A binder for this site has to settle against exposed strands whose side chains are mostly greasy, while accommodating an acidic side chain and polar loops along the edges. The target is a CapF C-terminal domain-containing protein from Candidatus Magasanikbacteria, and the binder is a 74-residue helical miniprotein.

Target: MDQEPIVHIPKEEEPTNAHANHFLQIFLFVDDASKTGRVLSTAKIGEVYMSRLTIEPGIVTGNLYSKETNIMFFVERGSVIAEFEHIETKVRKHIEMKPGKNAVHVFPYVARAIKNVGHNEAVLIFFSNRRLRSGDDFEYLLV

Starting binder: NEDEDLSEDEREEIRKLKNIVNLLVEYAEEVGVPPSEVERVLREVFGASGSATPSTLRSAAFRLAQLIFKKLKQ

A model of the two together, with the target as the first chain:
């Protein structure tokens, strides 16, 4: 009992609550505006990446598949046609996506392309288990 | 008795986000997330106030995505 190592106790008594590291976590969104007519804004929040994608009218984006990334997304504003094809089985589907109507899970090896078919900017919300456009995105032309 | 401060746009946003959250709940259970975990997440997001606001609904969608991705890793 008399071996208590008071000498090794770090000095952490700044004027903080007892749990200073449980105060605030700030997440910064990083924009990718490298493609004409769309902006992808992404933050890592815990183990999930959240992205906001804006697409100008008439713009097609995507034409990509992933080998390890899972993606879920839905439309928050506007209207899009989303095209999907599994690159191996060639099973293909398109859907109209609108706010509150549907959401999708895009599995690895499923290519996706998204077209804003509305007259105003479309806004989509993405969740993914890896950062989009960071090395697990492979071109596959659908549209 | 202060019930009505929601704009029409805000009410519409809430309805649309509720639909998305409901779809994600169904999917989470379909991929095998235990119903008790889905219930816990929804209770944590909505439980103190019980209020479905755009903010709490987006939080629910995020938390459900987290559960789904964790399950898919298994």
């Amino acid at each position: 009992m008399d071996q208590e190592p008071i000498v090794h106790i770090p000095k952490e008594e700044e004027p903080t609550n007892a749990h200073a590291n449980h105060f605030l976590q700030i997440f910064l969104f990083v924009d990718d505006a490298s493609k004409t007519g769309r902006v992808l804004s992404t933050a890592k929040i815990g183990e999930v990446y959240m992205s906001r994608l804006t697409i100008e009218p008439g713009i097609v984006t995507g034409n990509l598949y992933s080998k390890e990334t899972n993606i879920m997304f839905f439309v928050e504003r506007g209207s899009v046609i989303a095209e999907f094809e599994h690159i191996e089985t060639k099973v293909r589907k398109h859907i109209e996506m609108k706010p509150g109507k549907n959401a999708v899970h895009v599995f690895p090896y499923v290519a996706r392309a998204i077209k804003n078919v509305g007259h105003n900017e479309a806004v989509l919300i993405f969740f993914s288990n890896r950062r989009l456009r960071s090395g697990d995105d492979f071109e596959y032309l659908l549209v | 008795n202060e019930d009505e401060d929601l704009s029409e746009d805000e009410r519409e946003e809430i309805r649309k986000l509720k639909n998305i959250v409901n779809l994600l709940v169904e999917y989470a259970e379909e991929v095998g997330v235990p119903p008790s975990e889905v219930e816990r997440v929804l209770r944590e997001v909505f439980g103190a106030s019980g209020s479905a606001t755009p903010s709490t609904l987006r939080s629910a969608a995020f938390r459900l995505a987290q559960l789904i991705f964790k399950k898919l890793k298994q």

The binder's first and third helices face the target's M72, F74 and F127, with its E76 and a loop around G100 nearby. All structures and binding changes here come from computation, not experiment. Each design modifies the baseline, the best binder so far.

Is the binder worse after E13R and L17A, both in helix 1? Yes, it is predicted to bind far worse. E13 sat near the target's like-charged E76, and L17 grazed F74 and E76. Arginine looks like a sensible partner for that acid, but the pair yields no reliable pose to interpret.

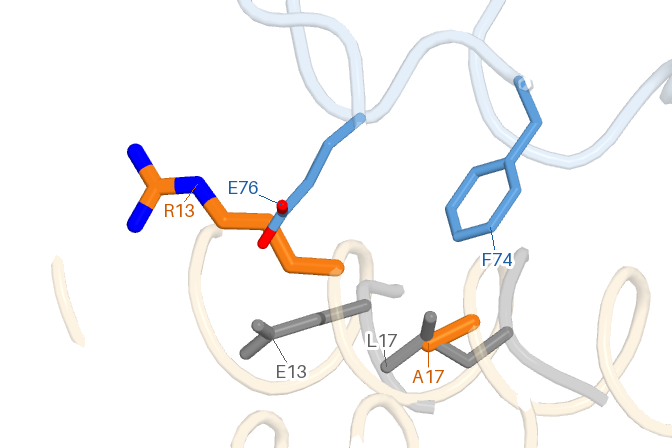
E13R and L17A near target F74 and E76, with old side chains gray, new ones orange and target residues blue. Throughout, dashed lines are the polar contacts of just the one model drawn; the text follows the consensus of the predictions, so the two can differ.

Would K16M in helix 1 and F62V in helix 3 change binding? Yes, it is predicted to be much weaker. K16 rested against the target's P99 and G100, and F62 covered its I45, V48 and F127. Valine may be too short for that patch, but the pose is uncertain and either replacement could be responsible.

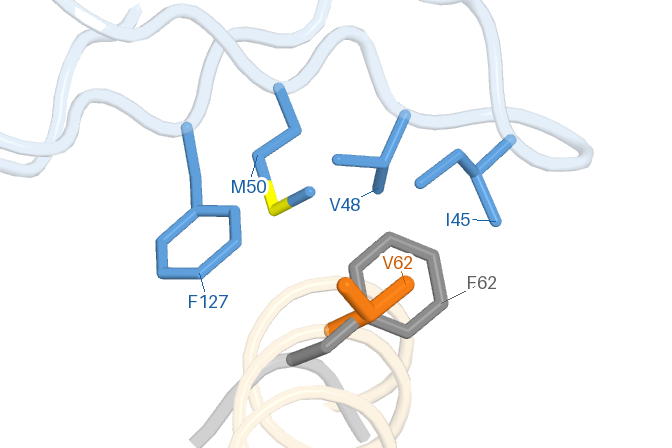
F62V beside target I45, V48, M50 and F127.

Do A65R and F69Y, in helix 3, weaken or strengthen the association? They weaken it greatly in the prediction. A65 lay against the target's F127, while F69 reached V48, N70, M72 and F127 through N129. Added bulk and polarity may fit poorly here, though no trustworthy pose emerges.

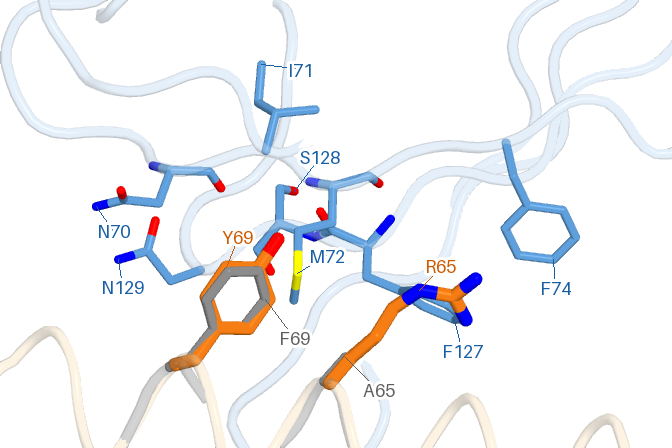
F69Y and A65R, laid onto the earlier design's pose, near target N70, M72, F74 and F127.

If we swap in L24F on helix 1, does the binder hold on differently? Yes, it is predicted to hold far better. Leucine only brushed the target's M72, whereas phenylalanine lies against M72, F74 and F127. Fuller coverage of this greasy surface may be part of the gain. L24F enters the baseline.

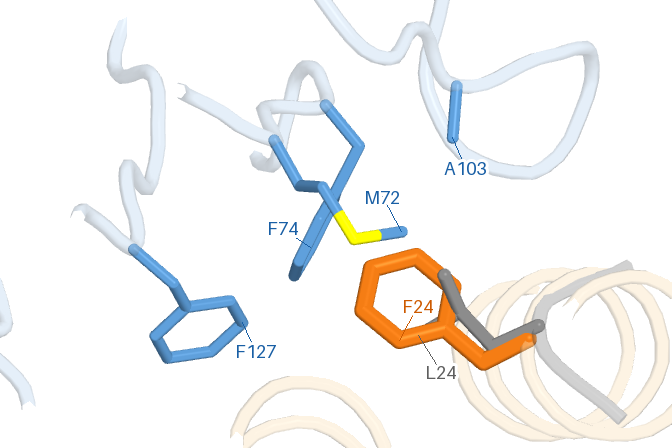
L24F beside target M72, F74, A103 and F127.

Would S7D in a loop and Y27F in helix 1 help or hurt? They are expected to hurt. Position 7 has no lasting target contact either way. Y27 touched the target's M72 and hydrogen-bonded to H105, while phenylalanine, lacking the hydroxyl, meets A103 and V104 instead. The lost bond is a plausible cause, though not isolated.

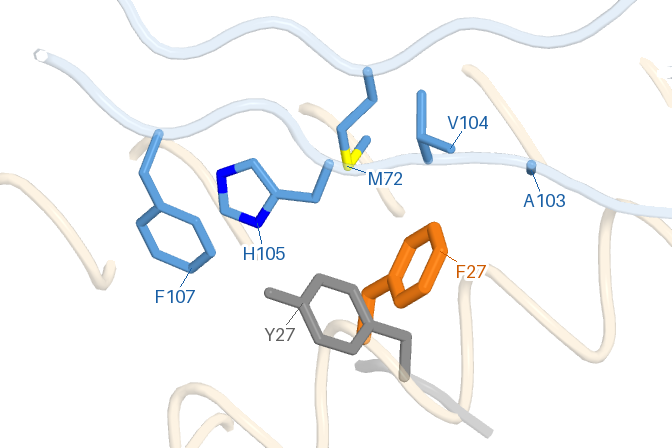
Y27F near target M72, A103, V104 and H105.

Do K16N in helix 1 and A65T in helix 3 improve binding, or are they a liability? They improve predicted binding. Asparagine keeps lysine's contacts with the target's P99 and G100, threonine keeps alanine's with F127, and the binder's I68 leaves target M72. These contacts do not explain the gain. Both replacements are carried forward.

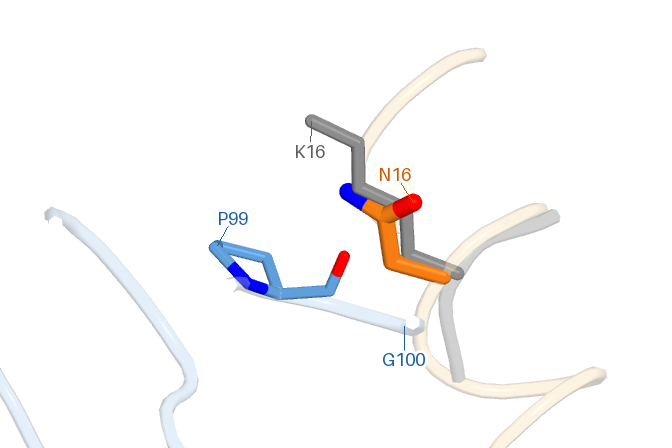
K16N beside target P99 and G100.

Is the binder worse after Y27M alone? Yes, its predicted binding is worse. Methionine keeps the target's M72 and adds A103 and V104, but loses H105, while the binder's A61 leaves target F127. Both substitutes for tyrosine give up the hydrogen bond to H105, suggesting that extra nonpolar contact cannot replace it.

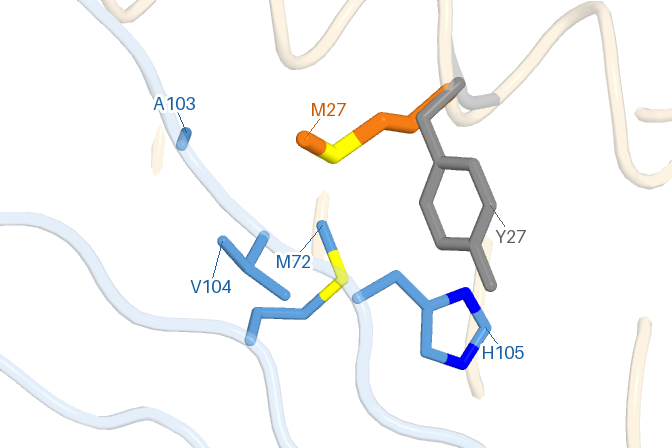
Y27M near target M72, A103, V104 and H105, with the old binder laid onto the new pose.

Would L17F and F24V, both in helix 1, alter binding? Yes, the computed binding is weaker. Position 17, already touching the target's F74, now also meets E76. Valine at 24 gives up the ring's contacts with M72, F74 and F127, and the binder's F69 loses M72 too. Either replacement could carry the cost.

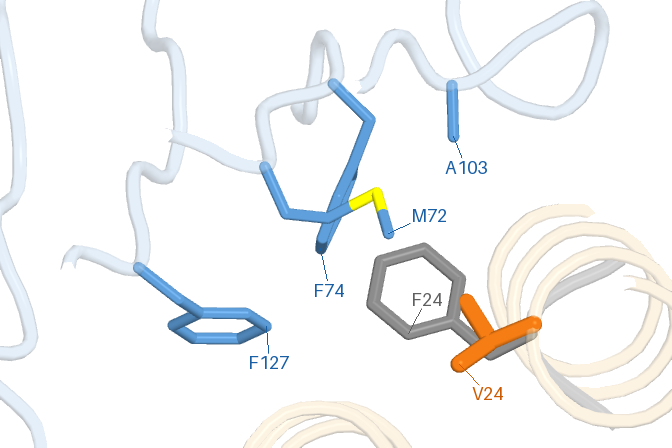
F24V near target M72, F74, A103 and F127.

Do L23F in helix 1 and Q66K in helix 3 weaken or strengthen the association? Neither, the prediction says. The ring at 23 adds the target's K101 to leucine's contact with N102, and lysine at 66 touches V48 as glutamine did. These positions seem to have some latitude, and the baseline stays.

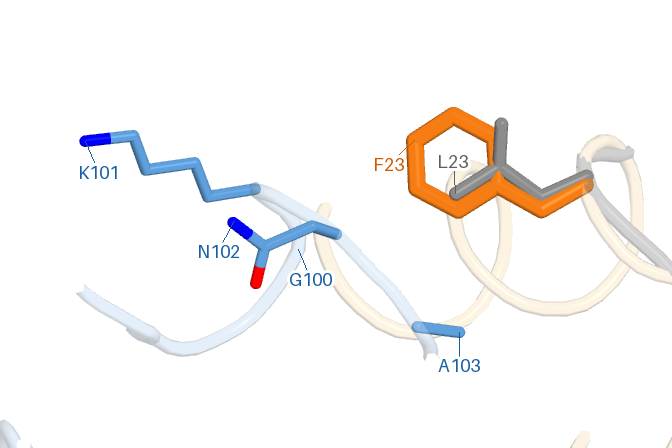
L23F beside target G100 through A103, with the old binder laid onto the new pose.

If we swap in N16V and L23M on helix 1, does the hold change? Yes, the predicted hold is far weaker. Valine still meets the target's P99 and G100, methionine adds K101 to N102, and the binder's I20 loses G100. Valine's low helix propensity might matter, but such modest contact changes hardly account for the drop.

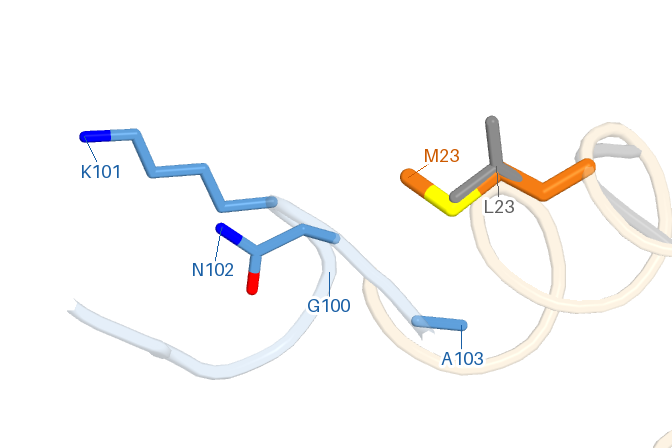
L23M beside target G100 through A103.

Would I20M in helix 1 and F69Y in helix 3 help or hurt? They hurt badly in the prediction. I20 spanned the target's F74 and G100, and F69 covered the area around M72 and F127. The variant cannot be placed reliably. Tyrosine at 69 has now appeared in two much poorer designs, although never alone.

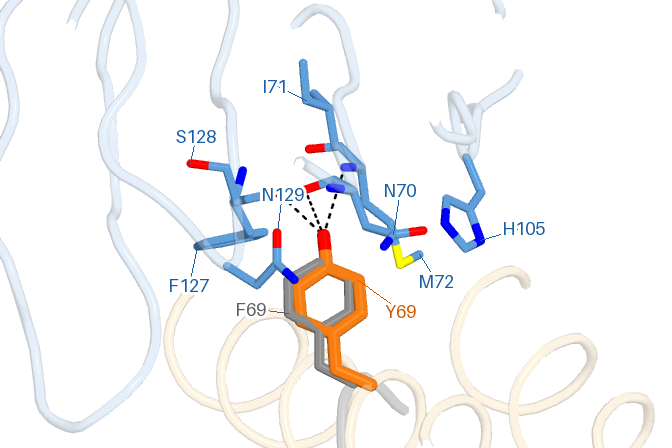
F69Y near target N70, M72, F127 and N129.

Is F69H by itself an improvement or a liability? It is a large predicted liability. Histidine keeps only the target's S128 and N129, losing V48, N70, M72 and F127, and the binder shifts position. Like the tyrosine results, this suggests that the spot prefers a fully nonpolar ring.

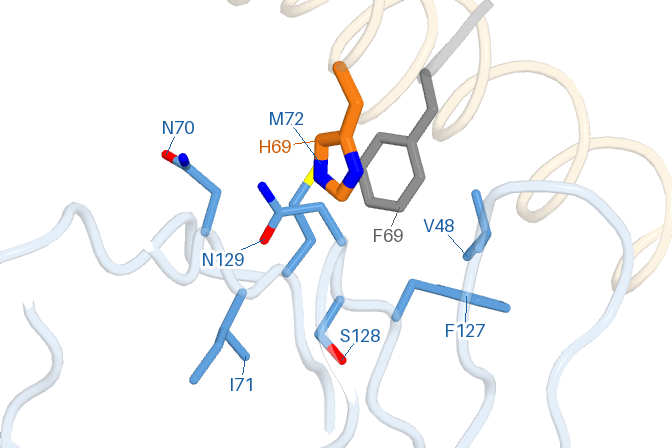
F69H near target V48, N70, M72, F127, S128 and N129.

Is the binder worse after R58Y and F62L in helix 3? No, it is predicted to bind better. Arginine formed a salt bridge with the target's E76. Tyrosine hydrogen-bonds to that acid and also lies against M50, F74 and I125, plausibly serving both the polar and greasy sides of the site. Leucine retains F62's contacts with I45, V48 and F127. Nearby, the binder's T65 gains target M72, and its F69 trades V48 for I71. The pair shares the credit and joins the baseline.

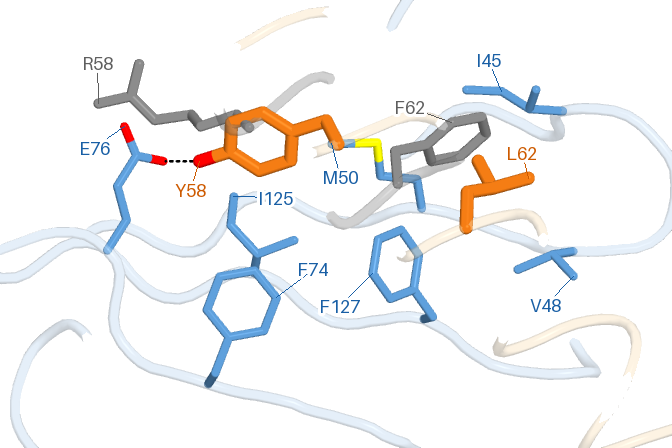
F62L and R58Y near target I45, V48, M50, F74, E76, I125 and F127.

Would F24I in helix 1 change binding? No, predicted binding is essentially unchanged. Yet isoleucine loses the ring's contacts with the target's M72, F74 and F127, and the binder's N19 loses its hydrogen bond to the backbone of target G100. The contacts do not explain this tolerance, so coverage cannot be the whole story behind L24F. F24 stays.

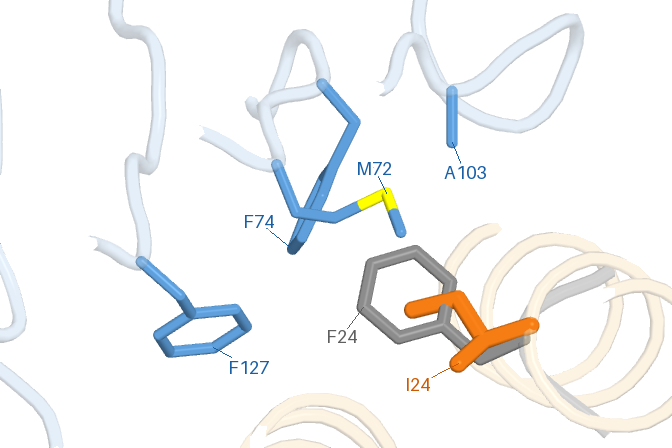
F24I near target M72, F74, A103 and F127.

Do E13K in helix 1 and R43W in helix 2 weaken or strengthen the association? They are computed to do neither. Lysine turns a like-charge encounter with the target's E76 into a salt bridge, while position 43 stays off the interface. Perhaps water competes for these charges and limits the benefit. Neither replacement is kept.

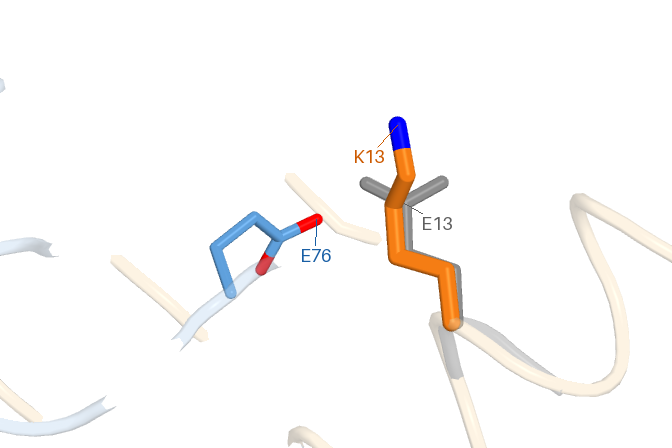
E13K beside target E76.

If we swap in L72Q on the binder's helix 3, does the hold change? Not really; the prediction is about the same. Leucine skimmed the target's N70 and H105, and glutamine rests against H105. This edge position apparently accepts a neutral polar side chain, and the baseline stands.

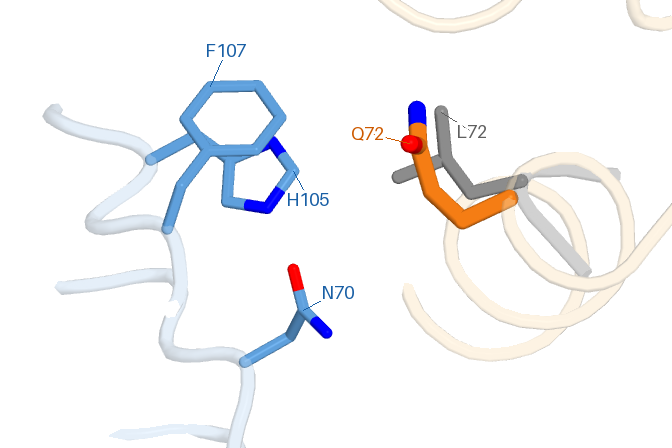
L72Q near target N70, H105 and F107.

Would L17F in helix 1 and L72R in helix 3 help or hurt? They are predicted to hurt. Phenylalanine again adds the target's E76 to F74, while arginine reaches F107 instead of skimming N70 and H105. L17F recurs in weaker designs, so a bulky ring may be unwelcome beside the acid, but it is never tested alone.

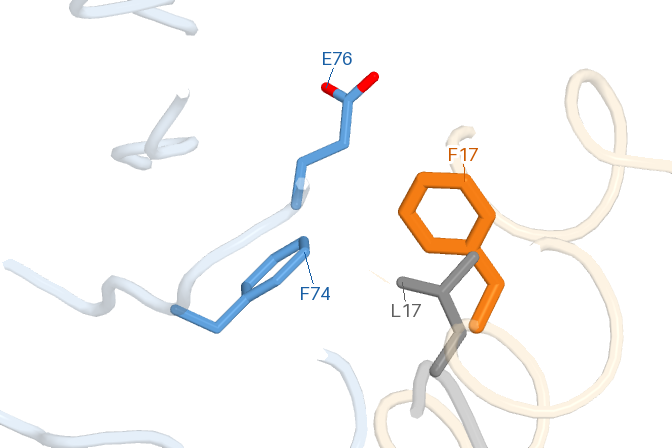
L17F beside target F74 and E76.

Does R43Q in helix 2 improve binding, or is it a liability? Neither; it is neutral in the prediction. Neither side chain steadily touches the target, which probably explains the indifference, although the binder's L62 picks up target M50. The replacement is not kept.

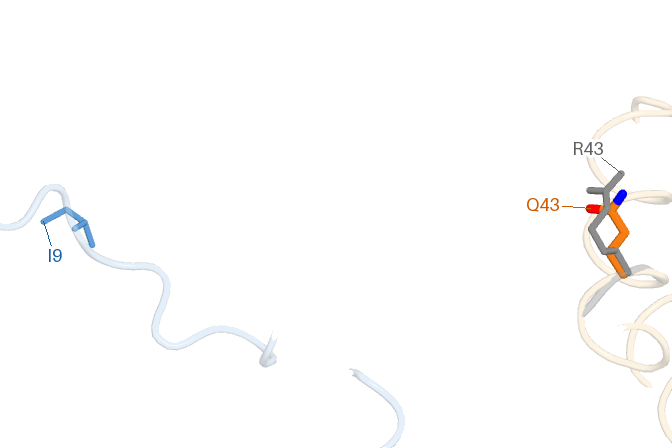
R43Q with target I9.

The best design overall combines K16N, L24F, R58Y, F62L and A65T. It is predicted to bind far better than the start, with a confidently modelled interface.

Final binder: NEDEDLSEDEREEIRNLKNIVNLFVEYAEEVGVPPSEVERVLREVFGASGSATPSTLYSAALRLTQLIFKKLKQ

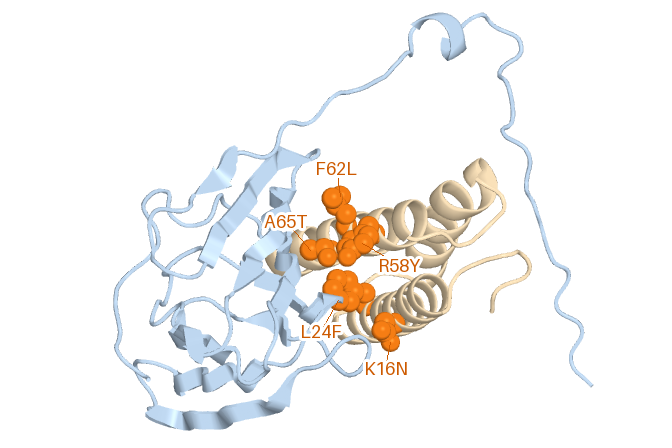
The final complex, with the target pale blue, the binder pale orange and side chains that differ from the start as orange spheres.

The predictions favor nonpolar coverage of the target's strands, bordered by hydrogen bonds. On the binder, that means phenylalanine at 69, leucine at 62, and phenylalanine at 24, where isoleucine also serves in the improved design. Tyrosines suit 27 and 58, reaching the target's H105 and E76 while covering greasy neighbors. Compact N16 and T65 are favored as a pair, with N19 and I20 lying along the target's G100 loop.

The predictions argue most directly against histidine at binder position 69 and methionine at 27. Replacements tested only in pairs call for caution too, especially F69Y, L17F, Y27F, F62V and A65R. Reversing the charge at 13 or altering 43 brings no expected gain, and an added contact alone is no assurance of better predicted binding.